The target is the RCK C-terminal domain-containing protein from Caldisericum exile.

Target sequence: MGVRTANRITSANILDYIENSPEIDLLEYKIIHKDLTGKTLLELALRKRFGVSVIATRRGEDLIVSPSAQEKFLEGDVIFIIGRTENSFAFKEALEK

Starting minibinder sequence: SQVERIFGTVRRLIEGAKSPRLARQVVDFSVVLLRHLAGLSPRVAEQVRAKIHEYRDEQARRGNRNAALMYRELAERLAQ

All structures and binding outcomes described here were predicted by computer, and none was measured in an experiment.

The first mutant made three changes to the binder: I to L at position 6, R to E at position 12 and V to I at position 32. I6 had rested on target L26, R12 had formed a salt bridge with target E28, and V32 had touched target I14. Computed binding went down, and no reliable pose emerged. Placing an acid opposite E28 may have caused repulsion, though the changes were not tested separately.

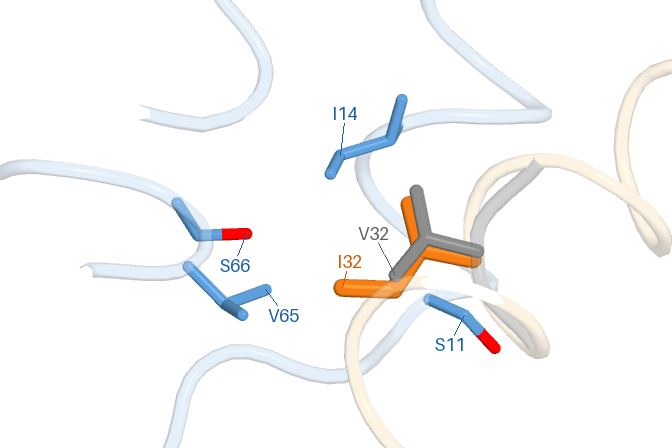
V to I at position 32, overlaid on the earlier pose near target I14 and V65, with the old side chain gray, the new one orange and target residues blue. The close-ups each come from a single predicted structure, whose polar contacts are dashed; the discussion ignores those that don't recur across predictions.

The starting design remained the working design, and the next mutant changed Q to R at position 25. This glutamine in the binder's second helix lay against target L63 and hydrogen-bonded to its backbone. The change was predicted to destabilize the complex. The pose was uncertain, but arginine may have been too long to make the same bond.

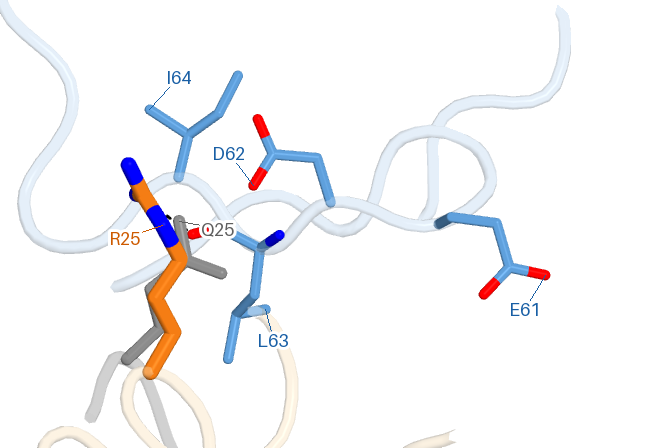
Q to R at position 25, with target E61, D62 and L63.

V to E at position 31 altered a binder residue with no lasting target contact. Computed binding stayed about level. The glutamate made no steady contact either, which probably explained the tolerance, and the valine was kept.

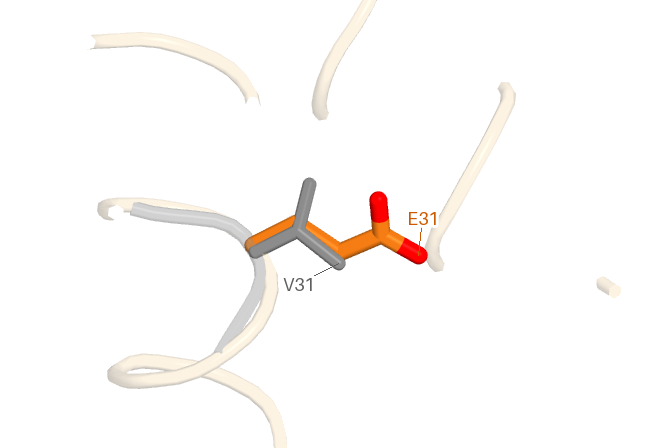
V to E at position 31, with no target residue close enough to draw.

Another mutant changed Q to I at position 25, again replacing the amide bonded to the backbone of target L63. This was expected to hurt. The binder could not be placed with confidence, but an isoleucine side chain cannot hydrogen-bond, a plausible cost here.

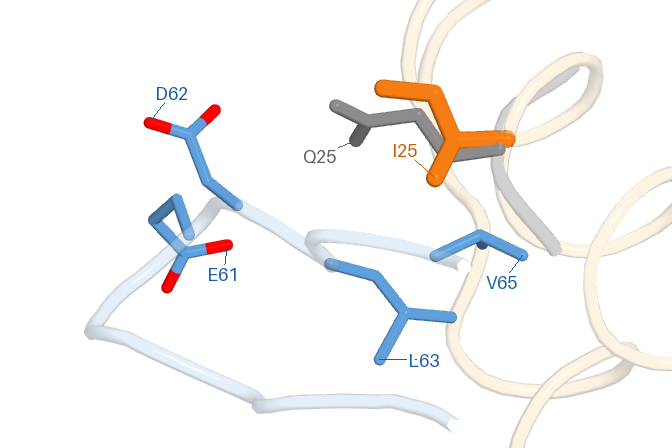
Q to I at position 25, overlaid on the earlier pose beside target D62, L63 and V65.

R to L at position 21, L to H at position 22 and F to Y at position 29 came together. Binder R21 had paired with target D62, L22 had grazed target E61, and F29 had sat on target I55, A56, L63 and V65. Computed binding fell, with no dependable pose. Losing the salt bridge or pushing a hydroxyl into a nonpolar patch could each have contributed.

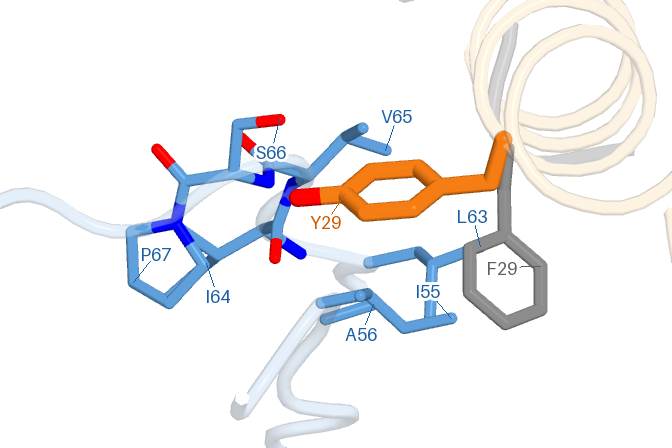
F to Y at position 29, overlaid on the earlier pose among target I55, A56, L63 and V65.

F to I at position 29 replaced only the ring on that hydrophobic patch of the target. The prediction was a less stable complex. No clear pose showed why, although a smaller, branched side chain would probably cover the patch less fully.

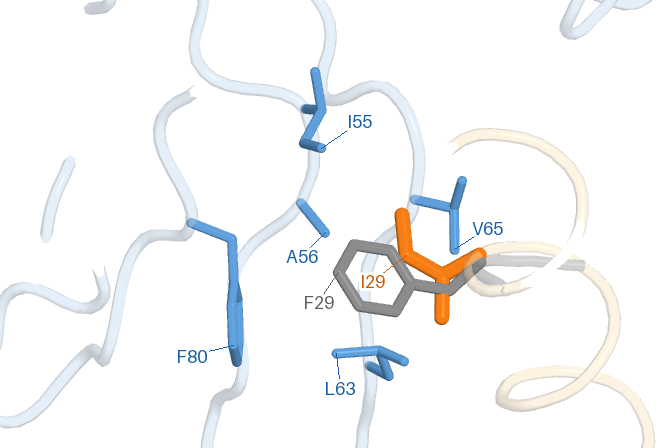
F to I at position 29, overlaid on the earlier pose with target I55, A56, L63, V65 and F80.

The next mutant combined I to L at position 6, R to F at position 12 and V to A at position 31. Binder I6 had touched target L26, R12 had paired with target E28, and V31 had no steady partner. The set was expected to hurt, and its pose was unresolved. Like the first mutant, it both removed the E28 salt bridge and introduced L6, so either could have been responsible.

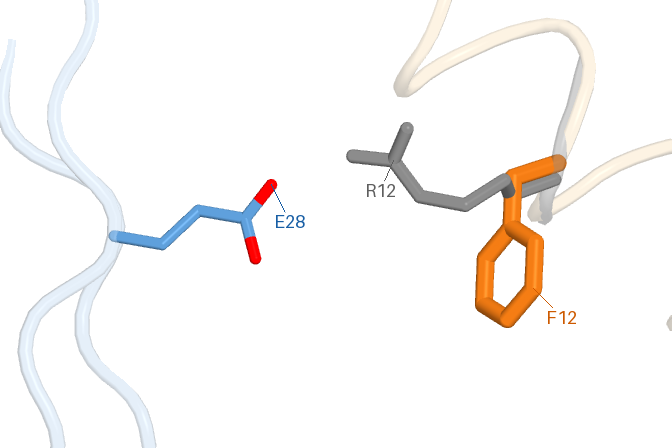
R to F at position 12, overlaid on the earlier pose next to target E28.

L to F at position 22 replaced the binder leucine that only brushed target E61. Computed binding rose sharply, and this became the working design. The ring lay against target R58, E61 and L63, probably gaining nonpolar surface from the leucine and the carbon stems of the charged residues. The binder also shifted: its I6 moved from target L26 to I24, its L40 reached target I24, and its F29 left target V65.

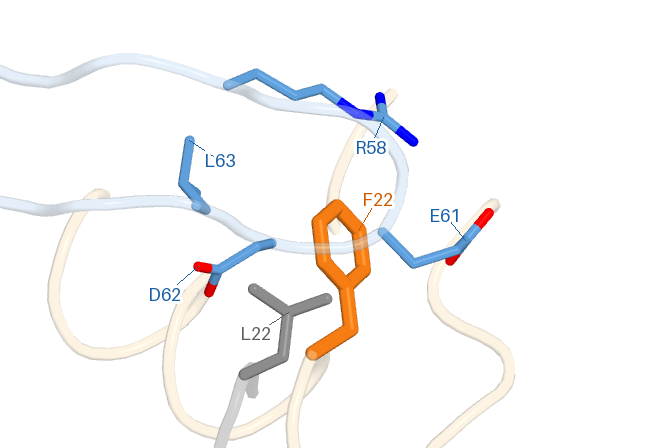
L to F at position 22, with target R58, E61, D62 and L63.

On that background came L to I at position 13, F to A at position 22 and L to M at position 33. Binder L13 had skimmed target R58, F22 had made the contacts just described, and L33 had nestled against target L26, I55 and I82. The complex was predicted to be greatly destabilized, with no trustworthy pose. Alanine could hardly have covered the same surface as the ring, but its share of the loss was unknown.

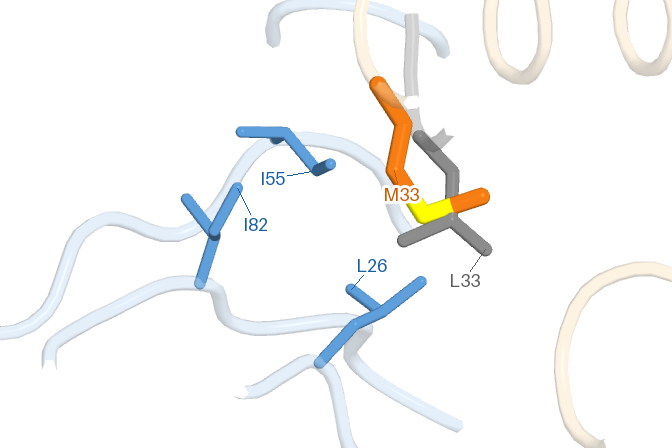
L to M at position 33, with target L26, I55 and I82.

R to L at position 5 replaced the first-helix arginine that formed a salt bridge with target D25. Computed binding dropped. The leucine found no steady partner, and binder I6 lost target I24, suggesting that the charge pair helped hold this end of the helix down.

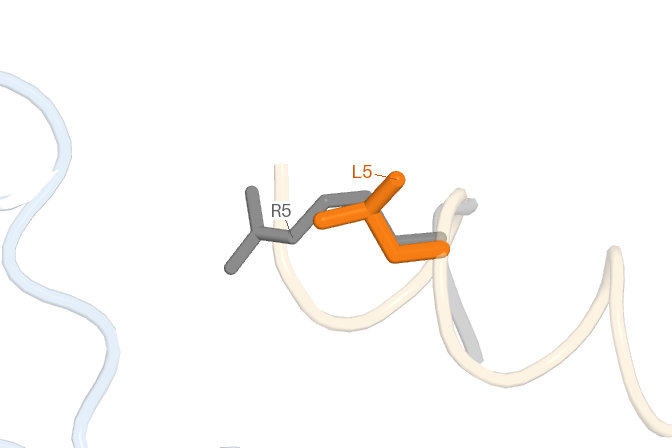
R to L at position 5, with no target residue within drawing range.

L to F at position 33 enlarged the binder residue seated on target L26, I55 and I82. This was expected to hurt. The ring kept those partners and added target I14 and I18, but the pose moved, pulling binder I6 and L40 off target I24 and binder H36 off target I82. The extra bulk apparently cost more in fit than it gained in contact.

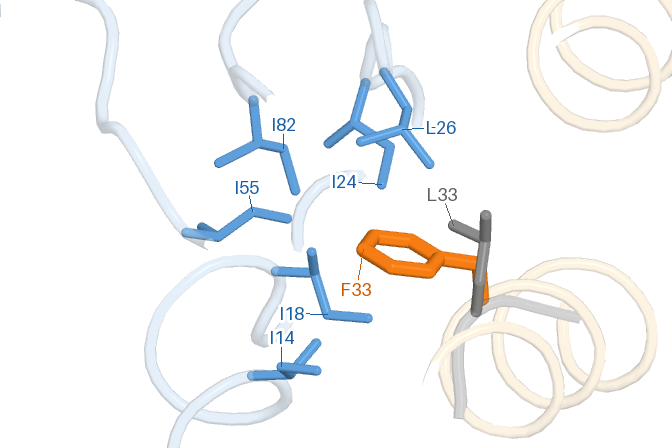
L to F at position 33, with target I14, I18, L26, I55 and I82.

L to I at position 13 was then tried alone, at the binder residue that barely reached target R58. Computed binding went down steeply. The isoleucine met target F80, while the binder shifted and its L33, H36 and L40 lost target L26, I82 and I24, respectively. Branching close to the backbone may have disturbed the seating of the helices. This change alone could have accounted for the loss in the earlier triple mutant containing it.

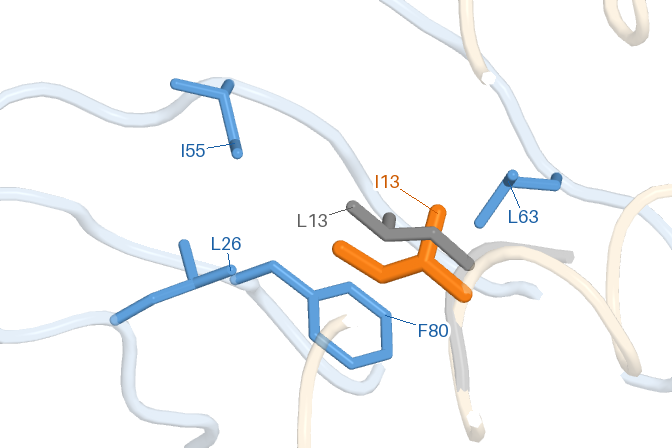
L to I at position 13, with target L26, I55, L63 and F80.

H to G at position 36 removed a binder side chain that leaned on target I82. The change was predicted to destabilize the complex. The glycine only skimmed target L15 and I18 in a shifted pose, and binder I6 and L40 left target I24. Lost packing and glycine's poor helix propensity were both plausible causes.

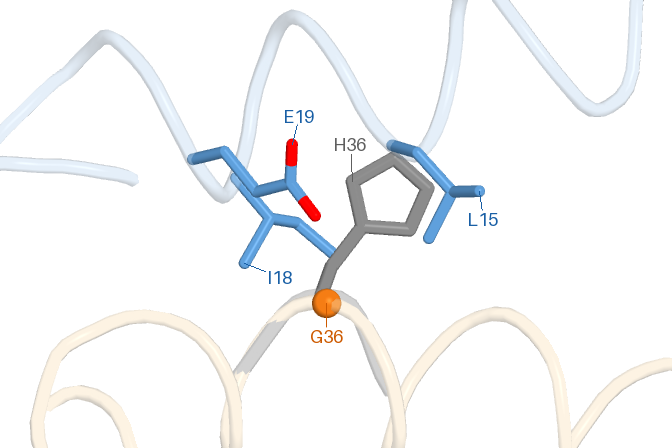
H to G at position 36, with target L15, I18 and E19.

R to H at position 21 replaced the binder's salt-bridge partner for target D62. It was expected to hurt badly. Histidine still hydrogen-bonded to D62, but it is shorter and mostly uncharged at neutral pH, so the charge pairing was probably what mattered.

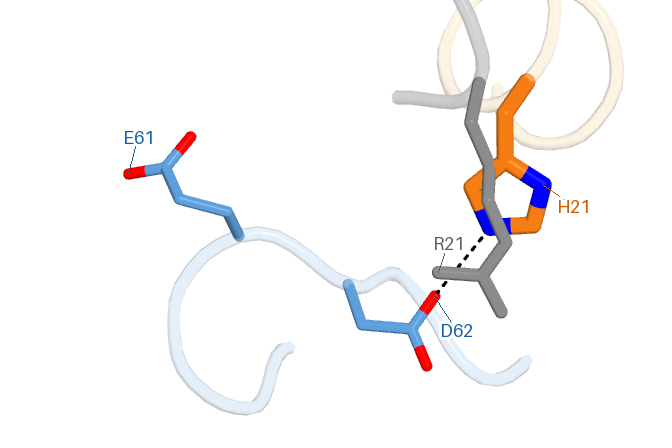
R to H at position 21, with target E61 and D62.

H to R at position 36 returned to the binder residue resting on target I82. Computed binding went up, and the mutant became the working design. Arginine kept the I82 contact, and binder T9 gained a hydrogen bond to target E28. The contacts did not fully explain the gain, though a long, helix-friendly side chain may have suited a site where glycine had fared poorly.

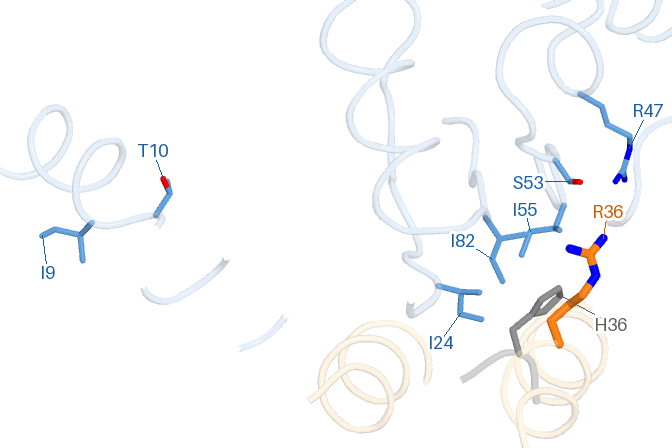
H to R at position 36, with target R47, S53, I55 and I82.

N to D at position 64 altered a binder loop residue with no steady target contact. The predicted stability of the complex was essentially unchanged, and the change was not kept. The aspartate also stayed clear of the target. The bond from binder T9 to target E28 disappeared, suggesting that it contributed little.

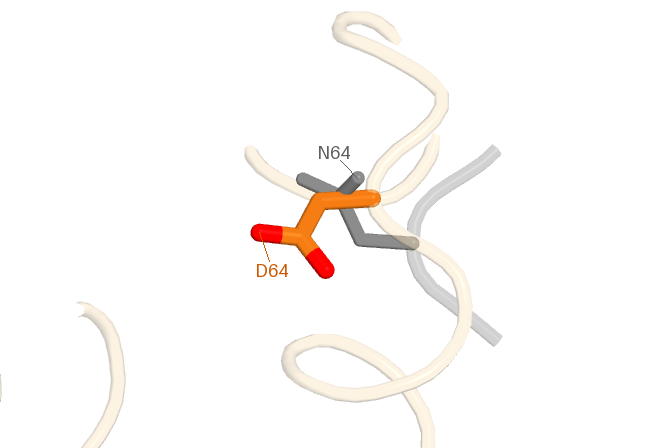
N to D at position 64, with no target residue near enough to show.

F to P at position 7, F to Q at position 22 and E to D at position 73 were made together. Of the old residues, only F22 had steady target contacts, with R58, E61 and L63. The combination was predicted to stabilize the complex and became the working design. Q22 hydrogen-bonded to the backbone of target E61, while P7 and D73 had no lasting partners. Binder V32, R36 and L37 gained packing on target V65, I55 and I82, respectively, although binder R5 lost a salt bridge to target E23. A closer-fitting second helix may have explained the gain, but no single change could be credited.

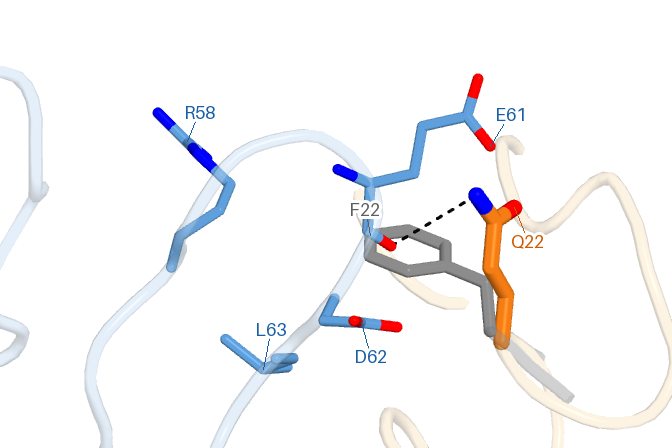
F to Q at position 22, with target R58, E61, D62 and L63.

Q to N at position 25 shortened the binder side chain that lay on target D62 and L63 and bonded to the L63 backbone. Computed binding fell sharply. Asparagine only grazed target S11 and V65, and binder Q22 lost its bond to target E61. Together with the arginine and isoleucine mutants, this suggested that the site needed an amide at just the right reach.

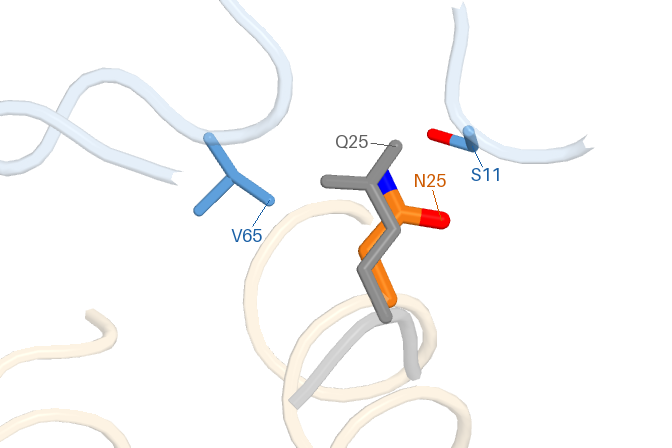
Q to N at position 25, with target S11 and V65.

T to W at position 9 replaced a small binder residue touching target L26. The change was expected to hurt a great deal. Tryptophan spread over target L26, E28 and F80, but binder R12 lost its salt bridge to E28 and binder L33 left target I82. The large ring probably crowded out more useful interactions.

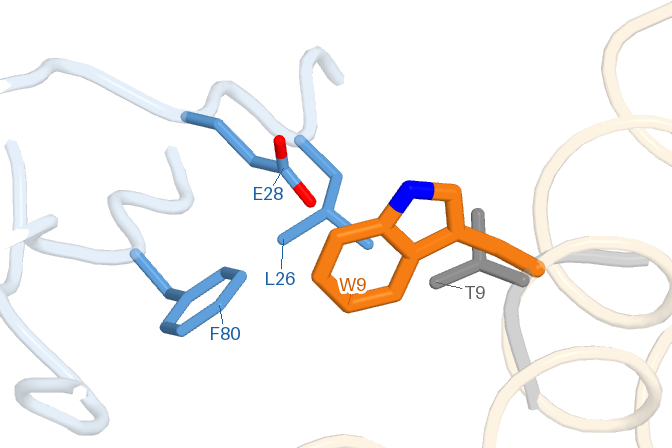
T to W at position 9, with target L26, E28 and F80.

The best design overall carried P7, Q22, R36 and D73. Its computed binding was far better than that of the starting design, and its interface was predicted with confidence.

Final sequence: SQVERIPGTVRRLIEGAKSPRQARQVVDFSVVLLRRLAGLSPRVAEQVRAKIHEYRDEQARRGNRNAALMYRDLAERLAQ

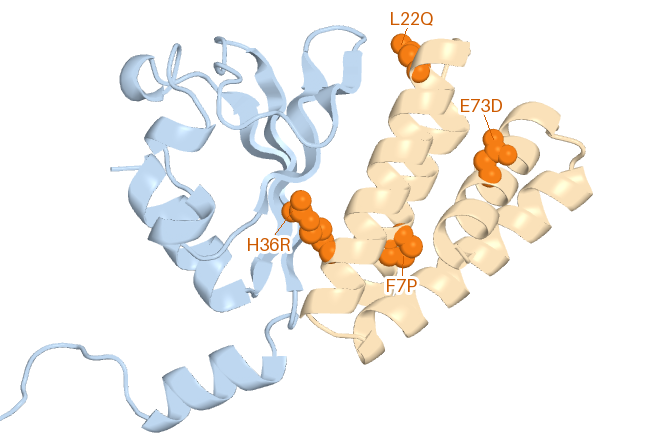
The final complex, with the target pale blue, the binder pale orange and side chains that differ from the start as orange spheres.

For this target, the predictions favored a closely fitted hydrophobic center: binder F29 on target I55, A56, L63 and F80, and binder L33 on target L26, I55 and I82, with binder I6, L37 and L40 covering target I24. Around it they favored arginines at binder positions 5, 12 and 21, opposite target D25, E28 and D62, although position 12 was never changed alone. Binder position 25 did best as glutamine, reaching the target L63 backbone. Position 22 gained from phenylalanine and, alongside other changes, accepted a glutamine bonded to the target E61 backbone. Position 36 favored arginine, which in the final model touched target I55 and hydrogen-bonded to target S53 despite the nearby positive charge of target R47.

The predictions argued against large rings at binder positions 9 and 33, isoleucine at 13 or 29, glycine at 36, and replacing Q25 or the salt-bridging arginines. Added contacts were not expected to help when they displaced the ones already holding the helices in place.